The target is the bacterial ribosomal subunit interface protein.

Target sequence: MEVFFNTDNNIEGKERIESYFSNKIKEDLSRFDDRVTRVEVHLSDENGDKGGANDKKCILEVRPQGLKPVAVSSQENTVEQAISGATKKMISSLTSLIGKLQNH

Starting minibinder sequence: MSKEEVMRRLREVNPDAAIIADLADISPDLERVREIADANFEYGIFSREVYELVVAYVDAVEEARQ

In silico complex, binder last:
């Protein structure tokens, strides 16, 4: 499984965040390794220098083998929370979709 | 409905879907965004109302680009 990032330049510590969370996402989604080879991560900061609450967005996008693309998102106060929230949503969505296929 | 009104309603109904719809504003590939919307509705992730709002938003963005 490979994880690709599209990280907004407004996000401080971009390289460290991508390295750390690439490994975290691979671990969290590892149960789907047989169907998912590629994960795209979109990280952005809507307010940038203006500040504000809940301004970090994460969008996860995957194309499971034999399925159309699935995308989930989360918006939180920190990049870590946004990634964690989106990852939990992706796990839930993939579990449901794959469960439907396996039950038939 | 205007583009702005669609997004406002979408944010009210499903904030996560609104974030996904925002991709249409910056994406050169609106067909990719439509495919995501279709899939999320087909798989039961989007309700019919959410799906229609996301598609309406993508349609408005496409029309503005022409």

All structures and all shifts in binding described here are predictions, not measurements.

## Mutant 1: position 20

Changing the binder's isoleucine 20 to valine comes out behind in the prediction. The isoleucine, on helix 2, rests against the target's strand residues Ala71 and Val72. Valine is a methyl group shorter, but this mutant cannot be placed reliably on the target, so its contacts offer no explanation.

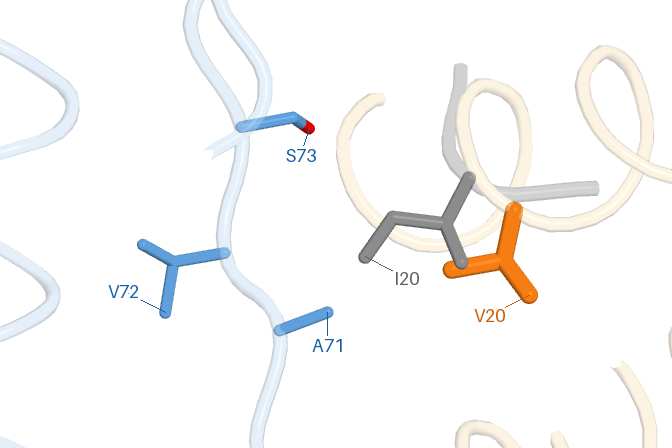
Isoleucine 20 to valine, overlaid on the earlier pose near target Ala71, Val72 and Ser73, with the old side chain gray, the new one orange and target residues blue. In every panel, a dashed line is a polar contact in that particular model; a bond that most other predictions lack is treated as absent in the text.

## Mutant 2: position 22

Aspartate 22 to threonine comes out far ahead in the prediction and becomes the working design. The aspartate, on helix 2, forms a salt bridge with target Lys57, whereas threonine only grazes target Ile59. Elsewhere, binder Ile36 and Tyr43 lose some packing, and binder Arg11 ends up near the like-charged Lys57. These contacts do not account for so large a gain.

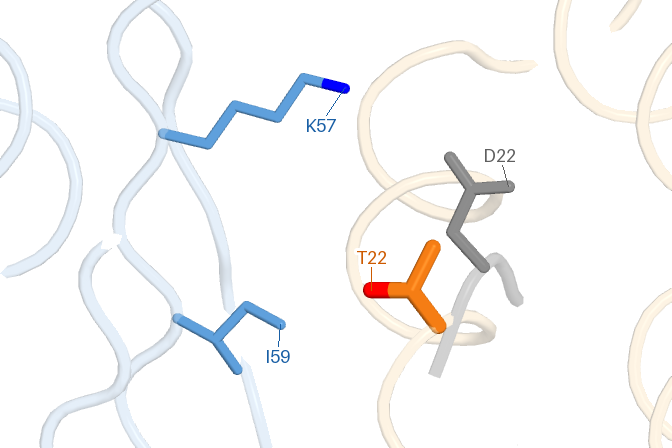
Aspartate 22 to threonine, beside target Lys57 and Ile59.

## Mutant 3: positions 13 and 45

With valine 13 changed to isoleucine and isoleucine 45 to leucine, the prediction is about level, and neither change is kept. Position 13, on helix 1, makes no lasting target contact with either side chain. At loop position 45, leucine skims target Ala71 and Ser93 as isoleucine does, adding only a light touch on Val70.

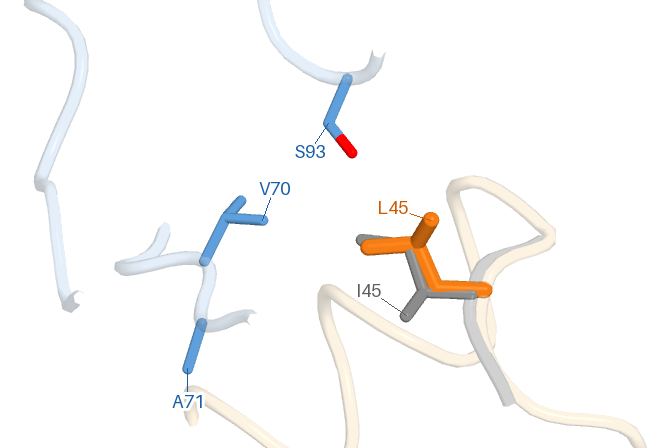
Isoleucine 45 to leucine, near target Val70, Ala71 and Ser93.

## Mutant 4: position 45

Isoleucine 45 to phenylalanine falls behind the working design. The ring turns a glancing contact into real packing against target Ser93 and Leu97. However, binder Asn40 loses its hydrogen bond to the backbone of target Ala71, and binder Ile20 leaves target Ser73. Accommodating the ring may cost more than it returns.

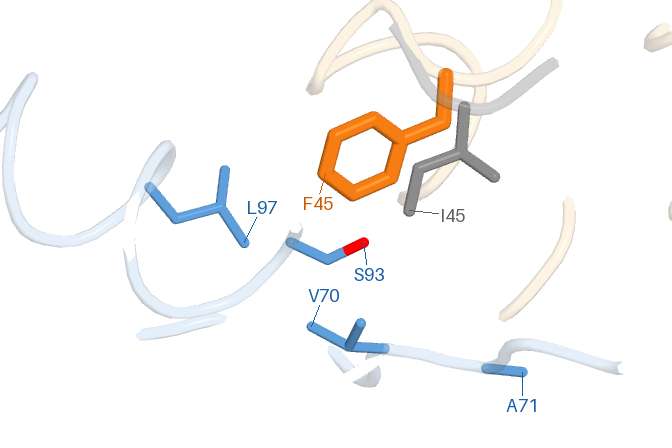
Isoleucine 45 to phenylalanine, with target Val70, Ala71, Ser93 and Leu97.

## Mutant 5: positions 19 and 32

The prediction puts isoleucine 19 to tyrosine, paired with arginine 32 to tyrosine, behind. Ile19 spans target Lys57, Ile59, Ser73 and Gln75; its replacement gives up Ser73 and Gln75, reaching target Cys58 and hydrogen-bonding to Ser44. On helix 3, Tyr32 lies against target Glu61 and Pro69, trading arginine's salt bridge with Glu61 for a hydrogen bond. Either the shifted packing or the lost charge could be responsible.

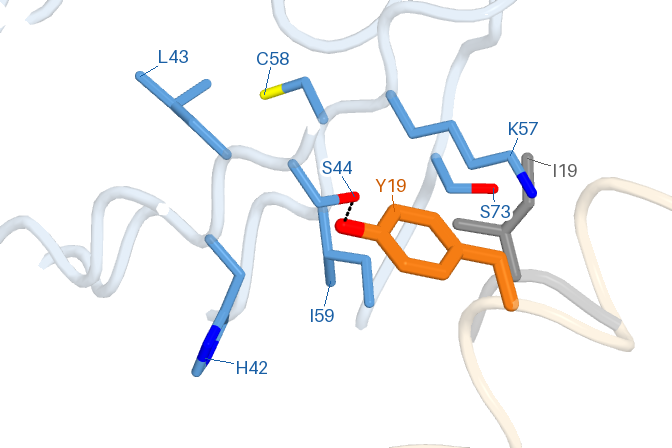
Isoleucine 19 to tyrosine, among target residues including Ser44, Lys57, Cys58, Ile59 and Ser73.

## Mutant 6: position 36

Isoleucine 36 to arginine comes out far behind. The isoleucine, on helix 3, sits against target Glu61 and Pro69. Arginine leaves Pro69 and forms a salt bridge with Glu61, while binder Arg32 loses its own. The mutant seems to sacrifice hydrophobic packing merely to give Glu61 a different partner.

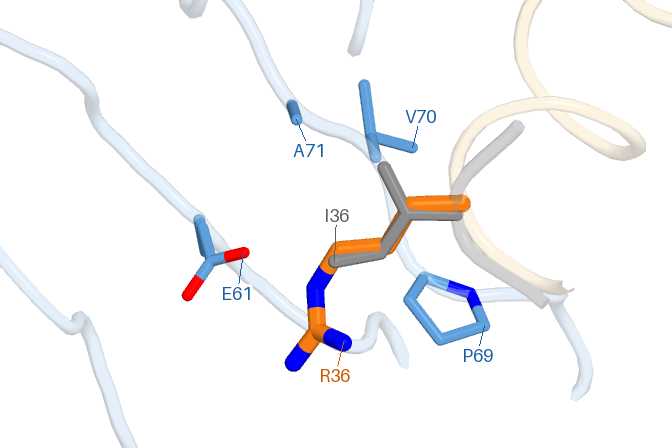
Isoleucine 36 to arginine, facing target Glu61, Pro69, Val70 and Ala71.

## Mutant 7: positions 39 and 40

Together, alanine 39 to glutamate and asparagine 40 to serine land far behind in the prediction. Glu39 leans on target Lys68 as alanine does. Ser40, probably too short, loses asparagine's hydrogen bond to the backbone of target Ala71, and neighboring contacts rearrange, with binder Tyr43 exchanging target Val70 for Lys100. The missing hydrogen bond is a plausible cause, though neither of these helix 3 changes is tested alone.

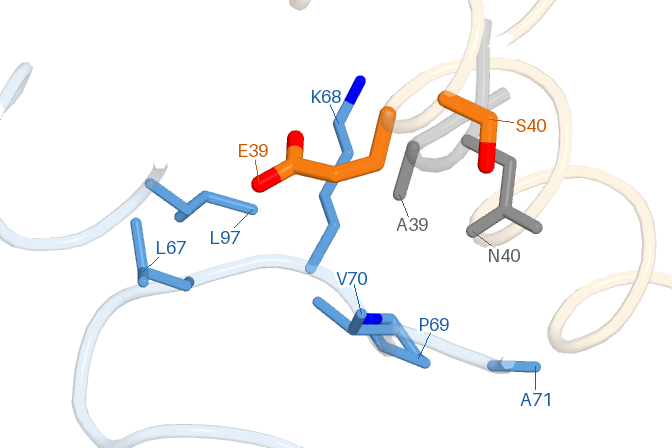
Alanine 39 to glutamate and asparagine 40 to serine, along target Leu67 through Ala71 and Leu97.

## Mutant 8: positions 36 and 43

A mutant carrying isoleucine 36 to tyrosine and tyrosine 43 to tryptophan finishes far behind. In the working design, Ile36 meets target Glu61 and Pro69, while Tyr43 nestles against target Val70 and Leu97 and hydrogen-bonds to the backbone of Lys68. The bulkier replacements may not fit, but without a dependable model of this complex that remains a guess.

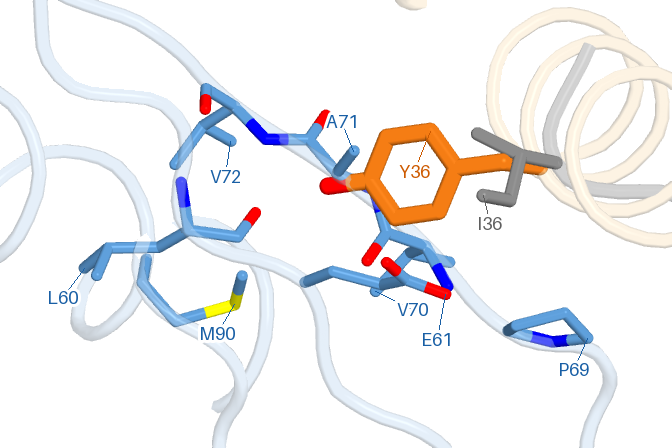
Isoleucine 36 to tyrosine, overlaid on the earlier pose near target residues including Glu61, Pro69 and Ala71.

## Mutant 9: position 23

Leucine 23 to histidine comes out behind in the prediction. From helix 2, leucine covers target His42 and Ile59, and histidine retains only His42. A flat, polar ring is probably a poorer partner for the aliphatic Ile59, and new contacts from binder Tyr43 to target Leu67 and Lys68 do not make up the difference.

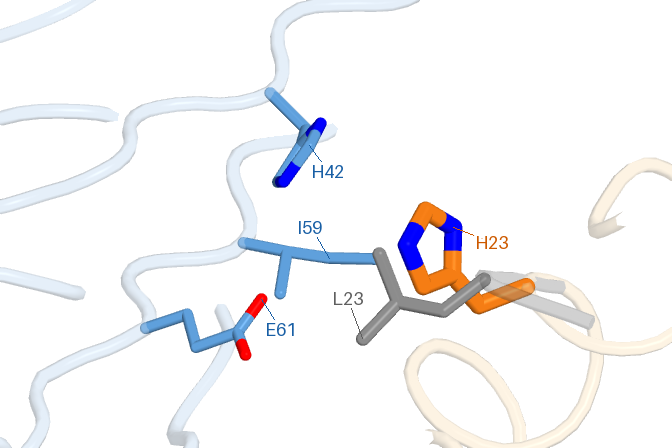
Leucine 23 to histidine, beside target His42, Ile59 and Glu61.

## Mutant 10: positions 26 and 32

Changing isoleucine 26 to arginine and arginine 32 to lysine moves the binder ahead, and both enter the working design. Ile26, on helix 2, hardly reaches target His42, whereas arginine forms a salt bridge with target Asp8. Lys32 preserves the bridge to target Glu61 and adds one to Glu40. Both changes match positive charge to acidic surface, so either may contribute.

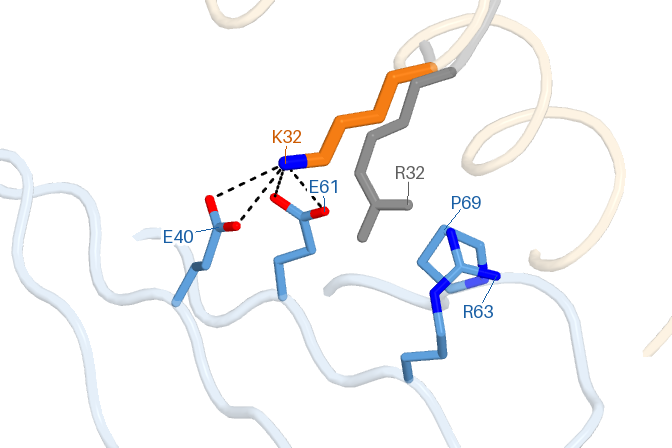
Arginine 32 to lysine, with target Glu40, Glu61, Arg63 and Pro69.

## Mutant 11: position 14

Asparagine 14 to aspartate leaves the prediction essentially unchanged and is not carried forward. Neither side chain at this binder loop position holds a contact with the target, so the added charge has no evident partner there.

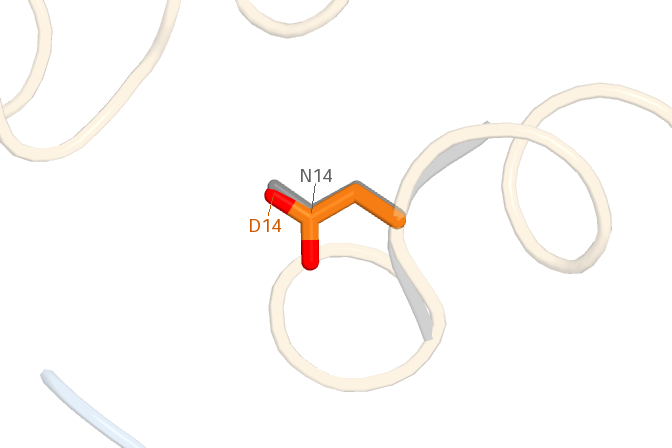
Asparagine 14 to aspartate, with no target residue near enough to draw.

## Mutant 12: positions 32 and 39

Lysine 32 to arginine with alanine 39 to glycine comes out ahead, giving a new working design. The restored arginine bridges to target Glu61 but not Glu40. Where alanine presses on target Lys68, glycine only brushes Lys68, Pro69 and Val70. Meanwhile, binder Glu42 settles against Lys68, and binder Tyr43 gains contact with target Leu67 and a hydrogen bond to the Lys68 backbone. Removing the methyl group may let helix 3 sit closer to this target loop, though the glycine's effect is not isolated.

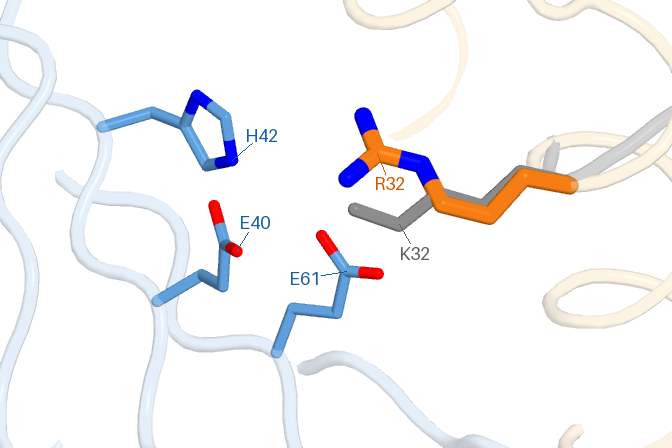
Lysine 32 to arginine, near target Glu40, His42 and Glu61.

## Mutant 13: positions 19 and 35

The combination of isoleucine 19 to phenylalanine and glutamate 35 to valine drops far behind. Phe19 keeps target Lys57 and Gln75 but loses Ile59 and Ser73. Val35 touches target Pro69 as glutamate does, and binder Ile36 slips off target Ala71. Like tyrosine earlier, a ring at 19 seems unable to reproduce isoleucine's fit, although each time another change accompanies it.

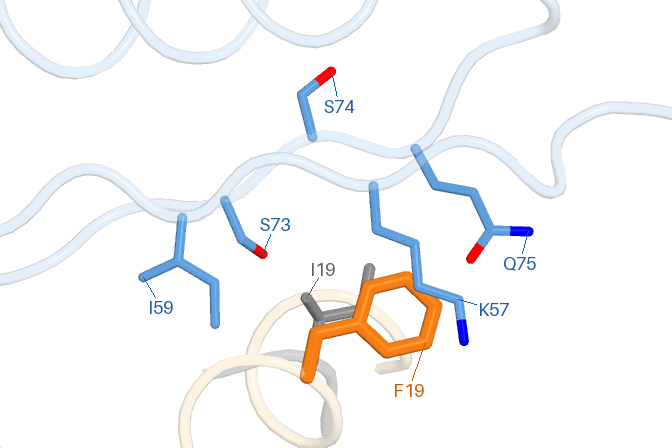
Isoleucine 19 to phenylalanine, over target Lys57, Ile59, Ser73, Ser74 and Gln75.

## Mutant 14: positions 20 and 26

Isoleucine 20 to valine plus arginine 26 to isoleucine comes out roughly even, so the working design stands. Val20 holds target Ala71 and Val72 but not Ser73. Ile26 exchanges the salt bridge with target Asp8 for packing against His42, and binder Ile36 picks up target Val70. Valine is thus tolerated here, unlike in the starting design, for reasons the contacts leave unclear.

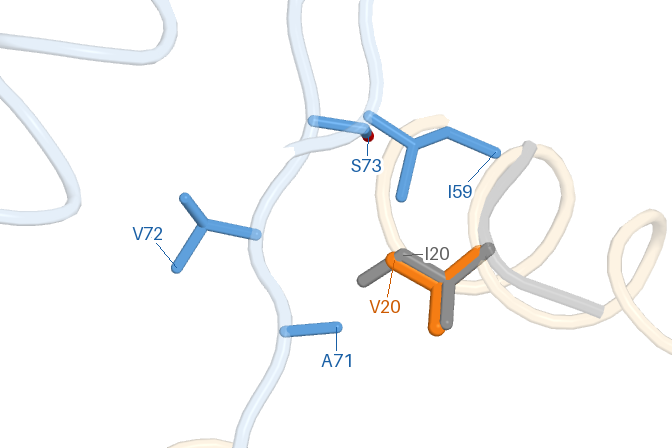
Isoleucine 20 to valine, with target Ile59, Ala71, Val72 and Ser73.

## Mutant 15: positions 23 and 42

Shortening leucine 23 to valine and glutamate 42 to aspartate puts the mutant behind. Val23 still meets target His42 and Ile59, and Asp42 keeps both packing and salt bridge with target Lys68. Binder Glu35 gains a bridge to target Arg63, but binder Ile36 and Tyr43 lose target Ala71 and Leu67, respectively. Perhaps the shorter side chains reach their partners only by shifting the binder.

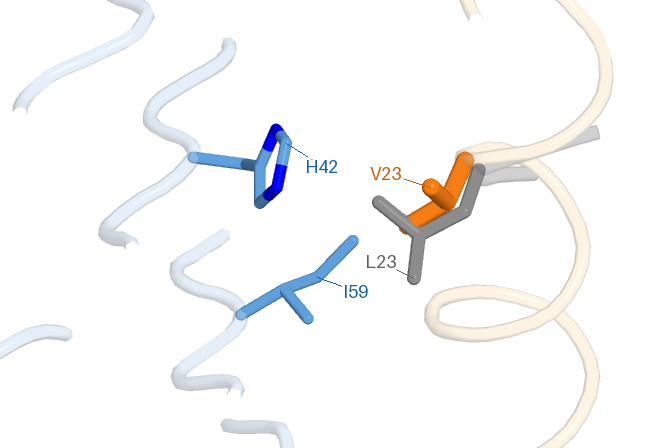
Leucine 23 to valine, against target His42 and Ile59.

## Mutant 16: positions 20 and 32

Isoleucine 20 to leucine, together with arginine 32 to methionine, comes out behind in the prediction. Leucine, branched differently, retains target Ala71 but loses Val72 and Ser73. Uncharged methionine cannot keep the salt bridge and scarcely meets target Glu61. Either loss could outweigh the new bridge between binder Glu35 and target Arg63.

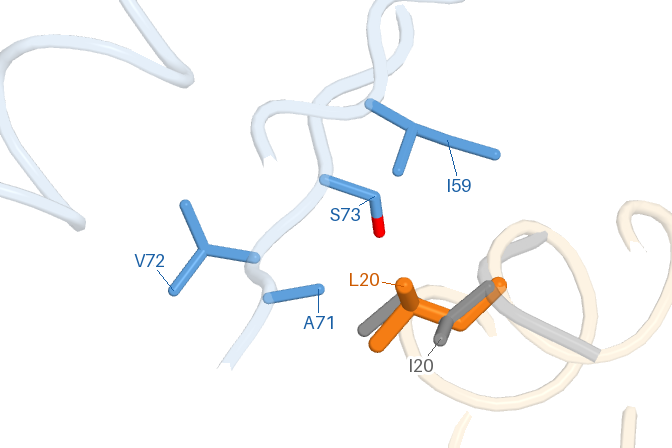
Isoleucine 20 to leucine, near target Ile59, Ala71, Val72 and Ser73.

## Mutant 17: position 36

Isoleucine 36 to methionine runs about level with the working design and is not adopted. Methionine keeps target Pro69 and Ala71 and swaps Glu61 for Val70, while binder Glu42 loses its packing against target Lys68. A flexible hydrophobic chain apparently fills this spot about as well as isoleucine.

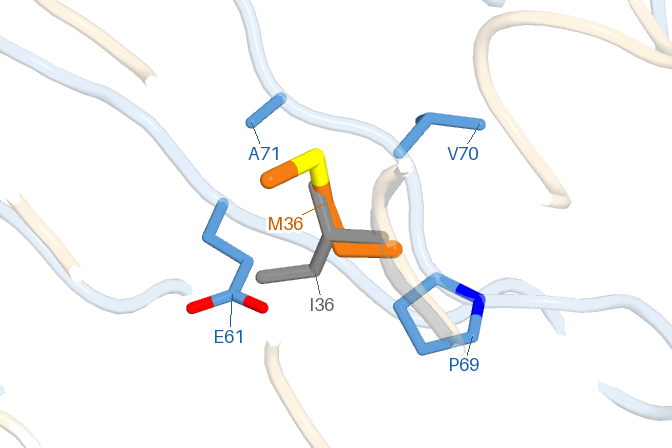
Isoleucine 36 to methionine, with target Glu61, Pro69, Val70 and Ala71.

## The final design

The best design in the series is mutant 12: MSKEEVMRRLREVNPDAAIIATLADRSPDLERVREIADGNFEYGIFSREVYELVVAYVDAVEEARQ

It comes out far ahead of the start, with a confidently predicted interface. Its net changes are aspartate 22 to threonine, isoleucine 26 to arginine and alanine 39 to glycine.

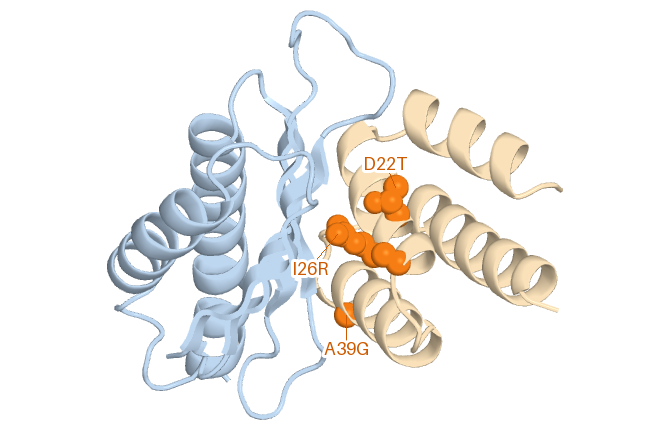
The final complex, with the target pale blue, the binder pale orange and side chains that differ from the start as orange spheres.

## What this target wants

The predictions favor an aliphatic center on the binder: Ile19, Ile20 and Leu23 over the target's strands around Ile59 and Ala71 through Ser73, with isoleucine or methionine at 36 against target Pro69. Around it, binder Asp16, Asn40 and Tyr43 make hydrogen bonds involving the backbone with target Ser73, Ala71 and Lys68, and Tyr43 also covers target Leu67, Val70 and Leu97.

Complementary charges complete the modelled interface. Arginine or lysine at binder position 32 pairs with target Glu61, binder Glu42 with Lys68, and binder Asp16 with Lys89. Binder Arg26 reaches target Asp8 but appears replaceable. Not every salt bridge helps, since threonine is strongly favored over aspartate at 22. Glycine at 39 is favored too, though only tested alongside another change.

On their own, arginine at binder position 36, histidine at 23 and phenylalanine at 45 are disfavored. Paired changes argue more tentatively against rings at 19, leucine at 20, an uncharged residue at 32, extra bulk at 36 and 43, and shorter side chains at 23, 40 and 42.